Designing a minibinder against a Sphingopyxis PPM-type phosphatase domain

The binder covers a target helix with exposed nonpolar side chains, along with neighbouring loops that mix hydrophobic and charged residues. This surface belongs to a PPM-type phosphatase domain-containing protein from an unclassified Sphingopyxis. All structures and binding outcomes here come from computation, not experiment.

Target sequence: MLSRILRAKASQQHECGNDRARSSSRTHVGLVRKVNEDRILDRPERNLWAVADGMGGHRSGDVAAQLAIDALDALDHPTADTIVEALKGANAALYNRGHTGERRSGTTIVAASIQGHMAEIFWAGDSRAYRIRDGVLTLLTHDHSLVQELVDAGAISEEEAIRHPKANVITRALGVDDHIVIDRVQAALRDGDLILLCSDGLSRTMDTRVPRALSLQDLASLLIDRAISRDGTDNASLIIATTG

Starting binder, 65 residues: MSAEEFRELFDKTKNPREIRKIFKEVFKEVEKGKNPEEHKALLKELLDNLPDFDDDDDSFFLFFL

Predicted complex (target, then binder):
């Protein structure tokens, strides 16, 4: 009798708006690089996702990317404030490694948290977040890159920036300085909207539209295959997430 | 500082942090300078002539704003 009452109470406790979060992710070393220095956090159960693009020689870039991912993965109940604090902590740890005679390394980061009908995006560097609505990509982030700074200043066009040989020079990353500014944006979501996070090996050849009516898994496979076939010179990583 | 003076400073260095400082100063001239178009043209020129930084070396350092 008592066990029947306790079971009923337990079954009533599992109703949660976040039960519907779903995601799919892919990472690929590419056709040229020997080491994949990208790292992914794919945690739909905590409504937390991230892509880190590591930099630095002798596998120090993959250590840097993993350190940033681990800082986020330690958050059991992520909030905007704890996400930013975790990334600032990762920045300090990476910066201090360079001070102790270790090879300097750093990483970009792009992270998303989805609560209800709101996505919040956090980034440093040129890894990106898009909203996909009815097959149309809308860029949510603003690259921390030298070419983007020149575009913002009116010195070159967006077309010139895309094609420039130095398009991969970034102006912000974790581990470079003892202080870091994590940029943030919120995006309202409708039913069927997707959030796409990716490293620049993916975004470099990205179309402004994708096929509608694919599963998350099929869309993730399509996008990674396109990145490799159209370029393949860098590591490529992506996460596609939705609440339903 | 004039565009030619910035060009001379840029030509004397391959140090990423010094190059970063030059870019920052030229960006300031675009925002507040008397001849923003001259300094915009300089920004493009400096970008076009930016040295390659090796990912395997501490020289990959980046510009902060």
């Amino acid at each position: 009798m008592l066990s029947r009452i306790l079971r009923a109470k337990a079954s009533q406790q599992h109703e949660c708006g976040n039960d519907r979060a779903r995601s799919s992710s892919r990472t690929h070393v590419g056709l040229v690089r020997k080491v994949n220095e990208d790292r992914i956090l794919d945690r739909p159960e905590r409504n937390l996702w991230a892509v880190a693009d590591g930099m630095g020689g002798h596998r120090s870039g993959d250590v840097a990317a993993q350190l940033a991912i681990d800082a986020l993965d330690a958050l059991d109940h992520p909030t905007a404030d704890t996400i930013v604090e975790a990334l600032k902590g990762a920045n300090a740890a990476l910066y201090n490694r360079g001070h102790t005679g270790e090879r300097r390394s750093g990483t970009t980061i792009v992270a998303a948290s989805i609560q209800g009908h709101m996505a919040e995006i956090f980034w440093a560097g040129d890894s990106r977040a898009y909203r996909i609505r009815d097959g149309v990509l809308t860029l949510l982030t603003h690259d921390h890159s030298l070419v983007q700074e020149l575009v913002d200043a009116g010195a070159i066009s967006e077309e010139e920036a895309i094609r420039h040989p130095k398009a991969n020079v970034i102006t912000r990353a974790l581990g470079v300085d003892d202080h870091i500014v994590i940029d943030r944006v919120q995006a309202a979501l409708r039913d069927g909207d997707l959030i796409l996070l990716c490293s620049d090996g993916l975004s470099r050849t990205m179309d402004t539209r994708v096929p509608r009516a694919l599963s998350l898994q099929d869309l993730a496979s399509l996008l990674i295959d396109r990145a490799i076939s159209r370029d393949g010179t860098d590591n490529a990583s992506l996460i596609i997430a939705t609440t339903g | 500082m004039s565009a030619e003076e910035f060009r001379e400073l840029f030509d004397k260095t391959k140090n990423p942090r010094e190059i970063r400082k030059i870019f920052k100063e030229v960006f300031k001239e675009v925002e507040k300078g008397k001849n923003p178009e001259e300094h915009k043209a300089l920004l493009k020129e400096l970008l076009d002539n930016l040295p390659d930084f090796d990912d395997d070396d501490d020289s990959f350092f980046l510009f902060f704003l």

Binder helices 2 and 3 meet the target around Leu146 and Leu150, the following loop passes target Lys166, and helix 4 reaches target Arg104 and Val176. Each variant is built on the running best, initially this design, and compared with it.

1. This variant has valine in place of Leu47 and glutamate in place of Asp52. Leu47, on helix 3, contacts target Leu146, Val147, Leu150, His164 and Lys166; loop residue Asp52 forms a salt bridge with that lysine. Predicted binding after these substitutions is greatly reduced, and neither is kept. Val47 misses target Val147 and His164, and Glu52 loses the bridge. Valine may be too short here, though the two effects are not separated.

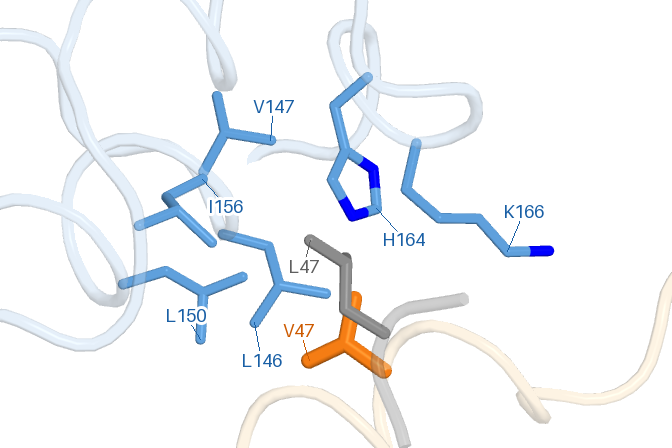
Valine (orange) in place of binder Leu47 (gray), with target residues including Leu146, Val147, Leu150 and His164 in blue. Here and below, any dashes link polar atoms that lie close in one sampled model; the text follows the consensus of the predictions, so the two can differ.

2. Next come lysine in place of Leu47, at that same patch, and aspartate in place of Leu62, which grazes target Ile170 and Thr171 from helix 4. With both, the binder is predicted to bind more loosely, so they are dropped. Lys47 loses target Val147 and Lys166, while Asp62 pairs with target Arg104. Placing a charge among nonpolar residues plausibly costs more than new salt bridges repay.

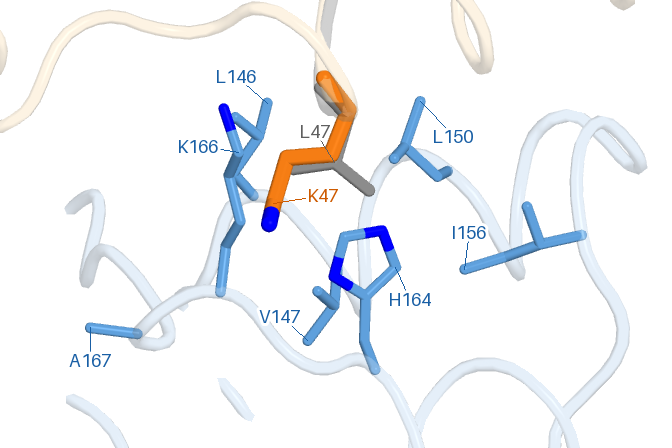
Lysine in place of binder Leu47, near target Leu146, Leu150, His164 and Lys166.

3. Consider phenylalanine in place of Leu43 and leucine in place of Phe63. Leu43, on helix 3, rests against target Leu150 and Ala155; Phe63, on helix 4, meets target Leu146, Val169 and Thr171. Predicted affinity goes down sharply, and the running best stands. The binder cannot be placed reliably, leaving no contacts to interpret. Crowding by the ring at position 43 is one possibility.

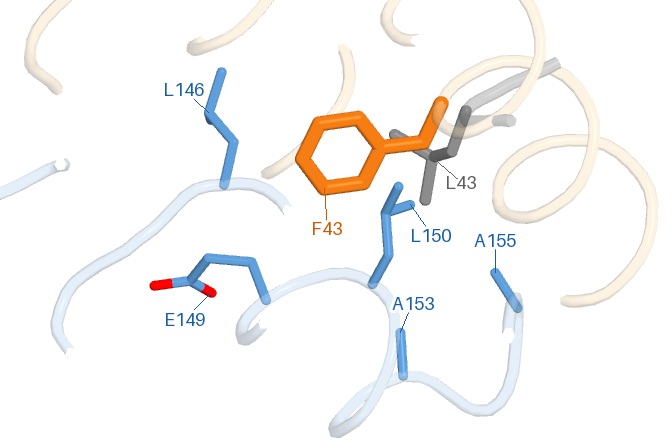
Phenylalanine in place of binder Leu43, with target Leu150, Ala153 and Ala155.

4. Take tyrosine in place of Phe23, isoleucine in place of Leu47 and valine in place of Leu62. Phe23, on helix 2, touches target Leu146, and the leucines sit as described above. Given these, the binder is expected to bind far worse, and none is retained. Tyr23 hydrogen-bonds to target Glu149, but Ile47 misses target Val147 and His164, and Val62 makes no lasting contact. The echo of Val47 suggests that beta-branched side chains fit position 47 poorly.

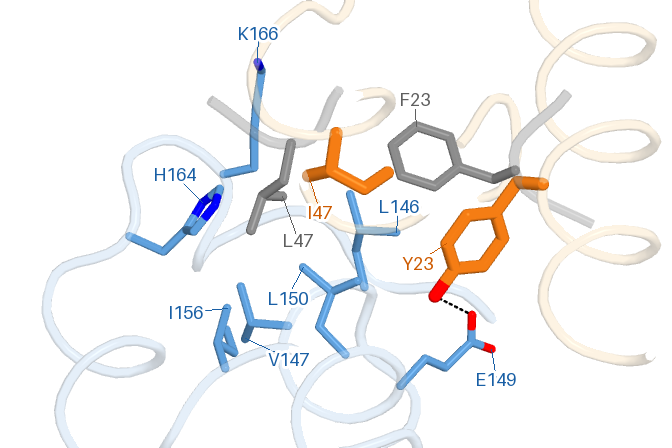
Isoleucine in place of binder Leu47 and tyrosine in place of Phe23, near target Leu146, Glu149 and Leu150.

5. Here we put isoleucine in place of Lys40, glutamate in place of Pro51 and isoleucine in place of Phe61. Lys40, on helix 3, contacts target Gly154 and Ala155; loop residue Pro51 brushes target Lys166; Phe61, on helix 4, meets target Arg104 and Val176. Modelled binding is worse, and the set is discarded. Ile40 keeps only target Ala155, Glu51 stays peripheral, and Ile61 trades target Arg104 for Met55 and Ile170. Thinner packing by binder Phe60 and Phe63 may contribute.

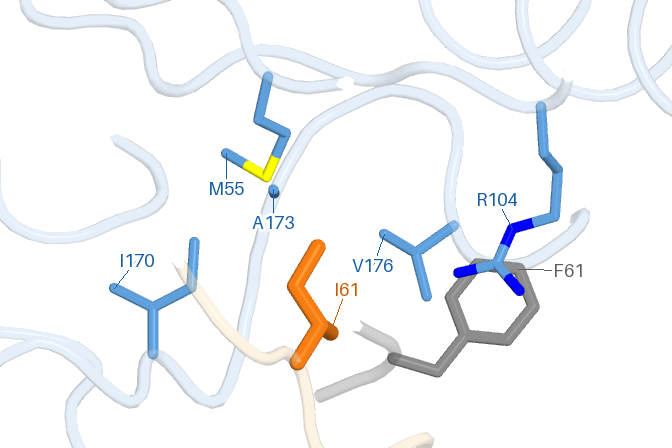
Isoleucine in place of binder Phe61, near target Met55, Arg104, Ile170 and Val176.

6. This variant has glutamate in place of Arg20 and valine in place of Phe60. Arg20, on helix 2, has no stable partner, whereas Phe60, on helix 4, covers target Met55, Gly56, Arg104 and Ser105. Predicted binding afterwards is essentially unchanged, and the running best stays. Glu20 is also unengaged, and Val60 retains only target Arg104, suggesting that the ring's wider contacts add little.

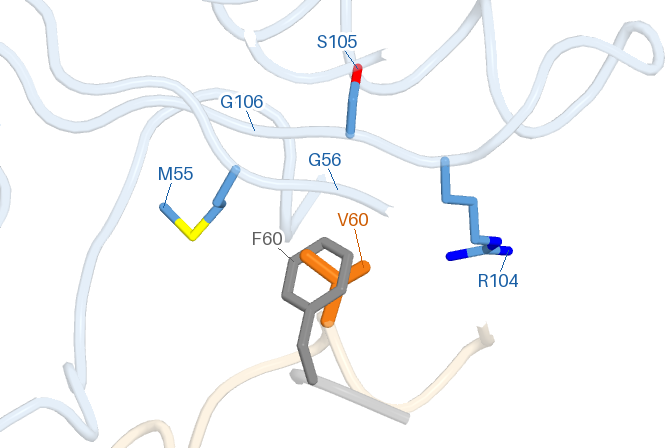
Valine in place of binder Phe60, near target Met55, Gly56, Arg104 and Ser105.

7. Now try asparagine in place of Asp52, the partner of target Lys166, and leucine in place of Phe63, which contacts target Leu146, Val169 and Thr171. The binder is then predicted to bind much as before, and neither is adopted. Asn52 only skims target Lys166, as Leu63 does target Val169. The bridge and ring both seem dispensable, which points suspicion toward Val47 in variant 1 and Phe43 in variant 3.

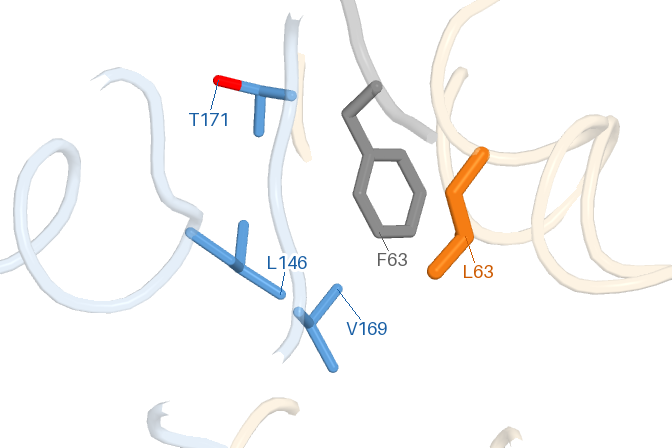
Leucine in place of binder Phe63, near target Leu146, Val169 and Thr171.

8. The tail receives alanine in place of Phe64 and asparagine in place of Leu65. Phe64 lies against target Thr171, Arg172, Val176 and Asp177; Leu65 has no persistent contact. Predicted affinity goes up, and this becomes the running best. Both new residues touch target Val176, while binder Arg20 gains target Thr171 and binder Phe61 gains target Ser105. A bulky ring may suit this largely polar stretch poorly, but neither substitution is tested alone.

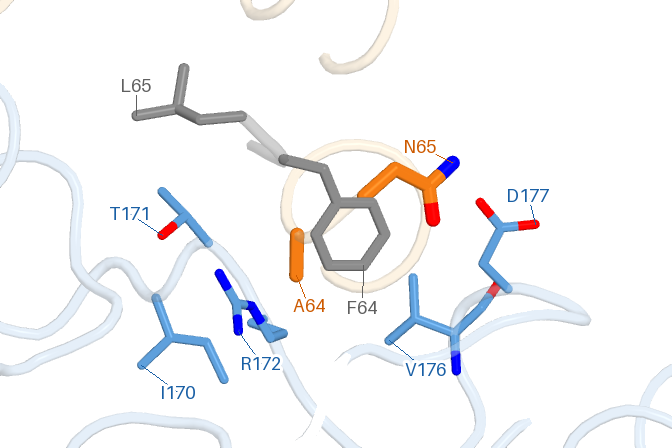
Alanine in place of binder Phe64 and asparagine in place of Leu65, superposed near target Arg172, Val176 and Asp177.

9. Next are valine in place of Leu43, which contacts target Leu150 and Ala155, and isoleucine in place of Phe63, now against target Leu146 and Val169. Given this pair, the binder is expected to bind far worse, so both are dropped. Val43 keeps the same partners, while Ile63 moves to target Val176. Since leucine is tolerated at 63, losing the ring seems an insufficient explanation; beta-branching in either helix, or a looser fit at 43, may matter.

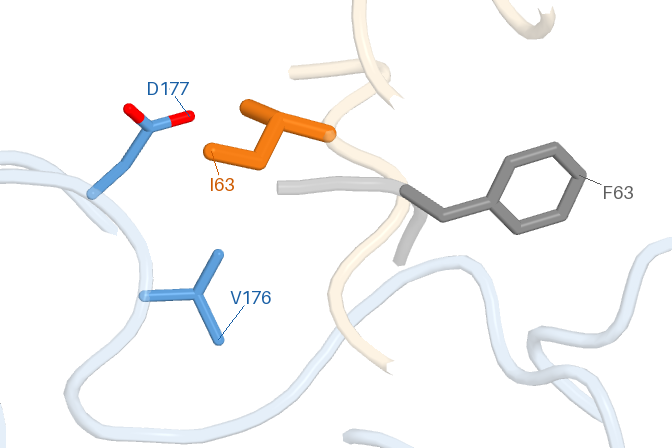
Isoleucine in place of binder Phe63, superposed near target Val176 and Asp177.

10. Consider aspartate in place of Leu50, glutamate in place of Asp52 and glycine in place of Ala64. Loop residue Leu50 holds target Lys166 through packing and a backbone hydrogen bond, Asp52 bridges to that lysine, and Ala64 touches target Val176. Computed binding is much worse, and the running best stands. No trustworthy arrangement of the complex emerges, so contacts cannot explain the loss. Extra charge in an already acidic binder loop might unsettle it.

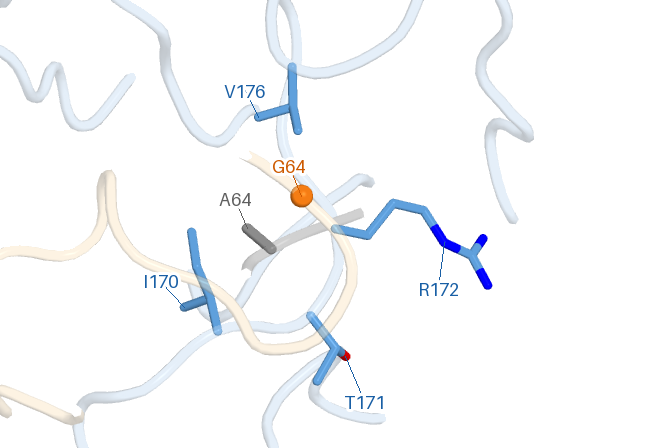
Glycine in place of binder Ala64, superposed near target Thr171, Arg172 and Val176.

11. Take asparagine in place of Lys40, serine in place of Asp48 and valine in place of Asn65. Lys40 meets target Gly154 and Ala155, Asp48 hydrogen-bonds from helix 3 to target His164, and Asn65 touches target Val176. Predicted binding after these is reduced, and none is kept. Asn40 bonds to the backbone of target Ala153 and Val65 moves to target Asp177, but Ser48 lacks the histidine bond and binder Leu47 loses target Val147. Helix 3 may be less well anchored.

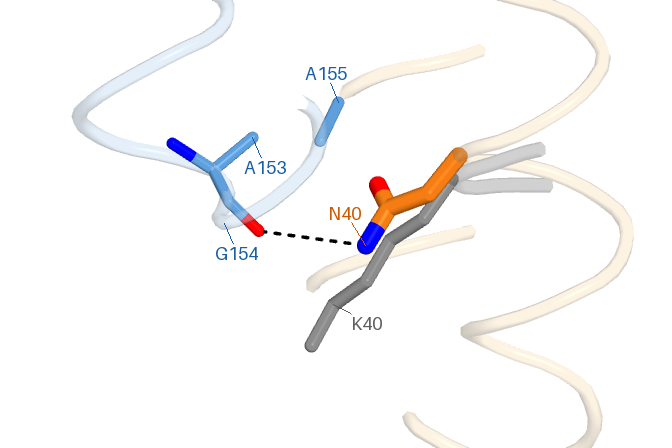
Asparagine in place of binder Lys40, near target Ala153, Gly154 and Ala155.

12. Helix 4 receives glutamate in place of Asp56, leucine in place of Asp58 and isoleucine in place of Ser59. Asp56 grazes target Gly57, Asp58 leans on target Arg104, and Ser59 has no regular partner. With these, the binder is predicted to bind more tightly, and it becomes the running best. The binder shifts: Leu58 meets target Met55, Val169 and Ile170, Ile59 meets target Arg104 and Ser105, and Glu56 is unengaged. Added nonpolar packing probably outweighs binder Asp55 approaching the like charge of target Glu37, though credit belongs to the set.

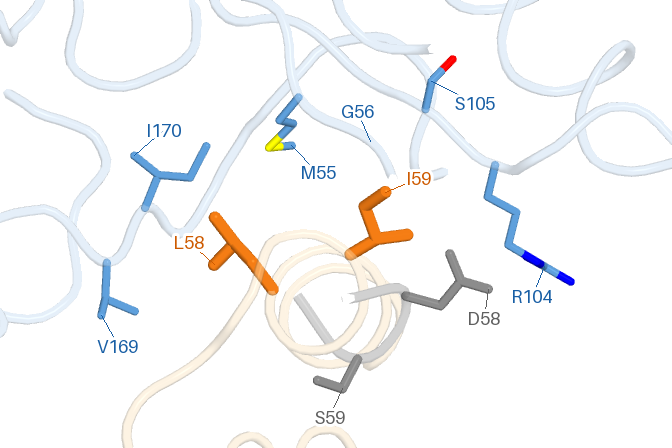
Leucine in place of binder Asp58 and isoleucine in place of Ser59, superposed near target Met55, Arg104, Val169 and Ile170.

13. Now try serine in place of Pro51, which brushes target Lys166, and asparagine in place of Phe61, which has moved onto target Leu146 and Val169. Predicted affinity goes down, and both are discarded. Ser51 remains marginal, and Asn61 only grazes target Arg104. The binder shifts again, and target Lys166 exchanges bonds with binder Leu50 and Asp52 for bonds with Phe53 and Asp55. A small amide probably cannot replace a ring on this nonpolar patch, although serine may contribute too.

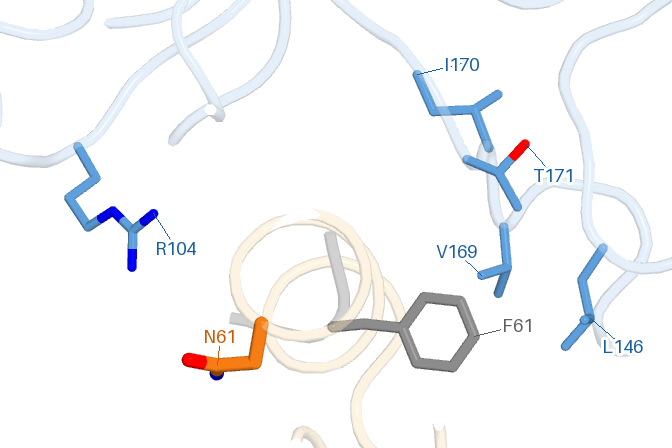
Asparagine in place of binder Phe61, with target Arg104, Leu146 and Val169.

14. This variant has glycine in place of Lys12, a helix 1 residue without lasting target contact, and serine in place of Pro51, beside target Lys166. Modelled binding is far worse, and the running best stays. Neither position gains a partner, while binder Asp55 and Leu58 lose target Met55. Direct contacts do not explain this; glycine in a helix and the loss of proline may both loosen the fold.

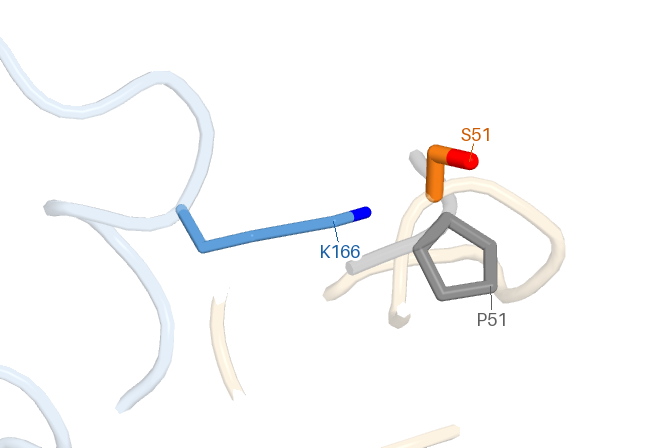
Serine in place of binder Pro51, near target Lys166.

15. Consider isoleucine in place of Phe27, which covers target Glu149, Leu150 and Ala153 from helix 2, and valine in place of Leu50, which holds target Lys166. Given these, the binder is expected to bind about as well, and neither is adopted. Ile27 retains only target Glu149, while Val50 preserves the packing and backbone bond. A salt bridge from binder Lys44 to target Glu160 may offset the lost ring contacts.

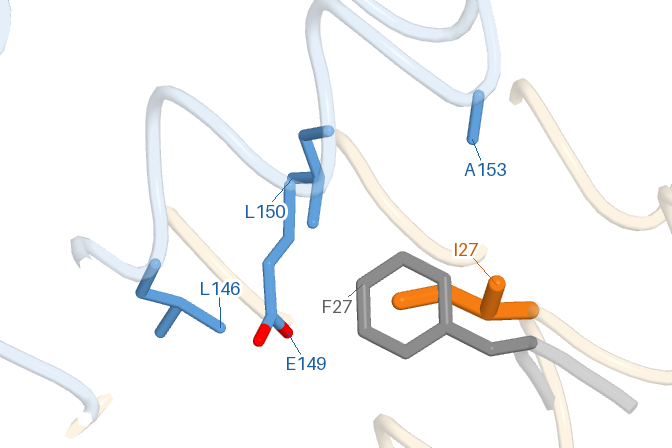
Isoleucine in place of binder Phe27, near target Glu149, Leu150 and Ala153.

The best design overall is variant 12, which combines Glu56, Leu58 and Ile59 with Ala64 and Asn65 from variant 8. It is predicted to bind better than the start, through a confidently modelled interface.

Final sequence: MSAEEFRELFDKTKNPREIRKIFKEVFKEVEKGKNPEEHKALLKELLDNLPDFDDEDLIFFLFAN

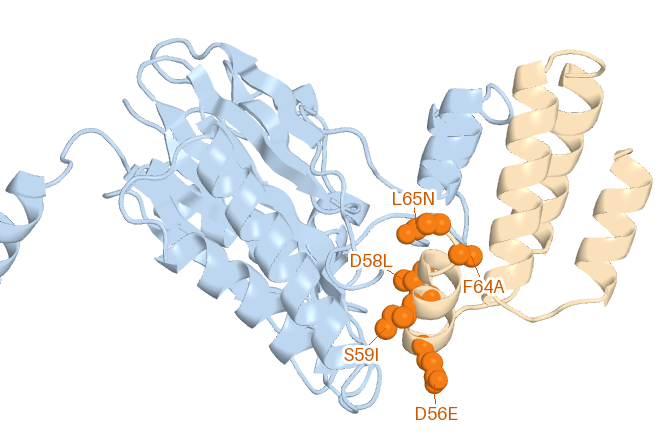
The whole final complex, with the target pale blue, the binder pale orange and side chains that differ from the start as orange spheres.

For this target, the predictions favor leucines at binder positions 43 and 47 against the surface around target Leu150, with Asp48 bonding to target His164. On helix 4 they favor hydrophobic side chains: Leu58 against target Met55, Val169 and Ile170, Ile59 beside target Arg104, and Phe61 on target Leu146 and Val169. At the tail, alanine and asparagine together are preferred to a bulky hydrophobic pair. Leucine or valine appears to serve at position 50, beside target Lys166, and the rings at 27, 60 and 63 seem replaceable in the settings tested.

The predictions argue against charge at 47, beta-branching at 43, 47 or 63, and a ring at 43. Variants with glutamate at 52, glycine in helix 1 or a replacement for Pro51 also fare worse. Because every variant combines substitutions, each of these preferences remains an inference.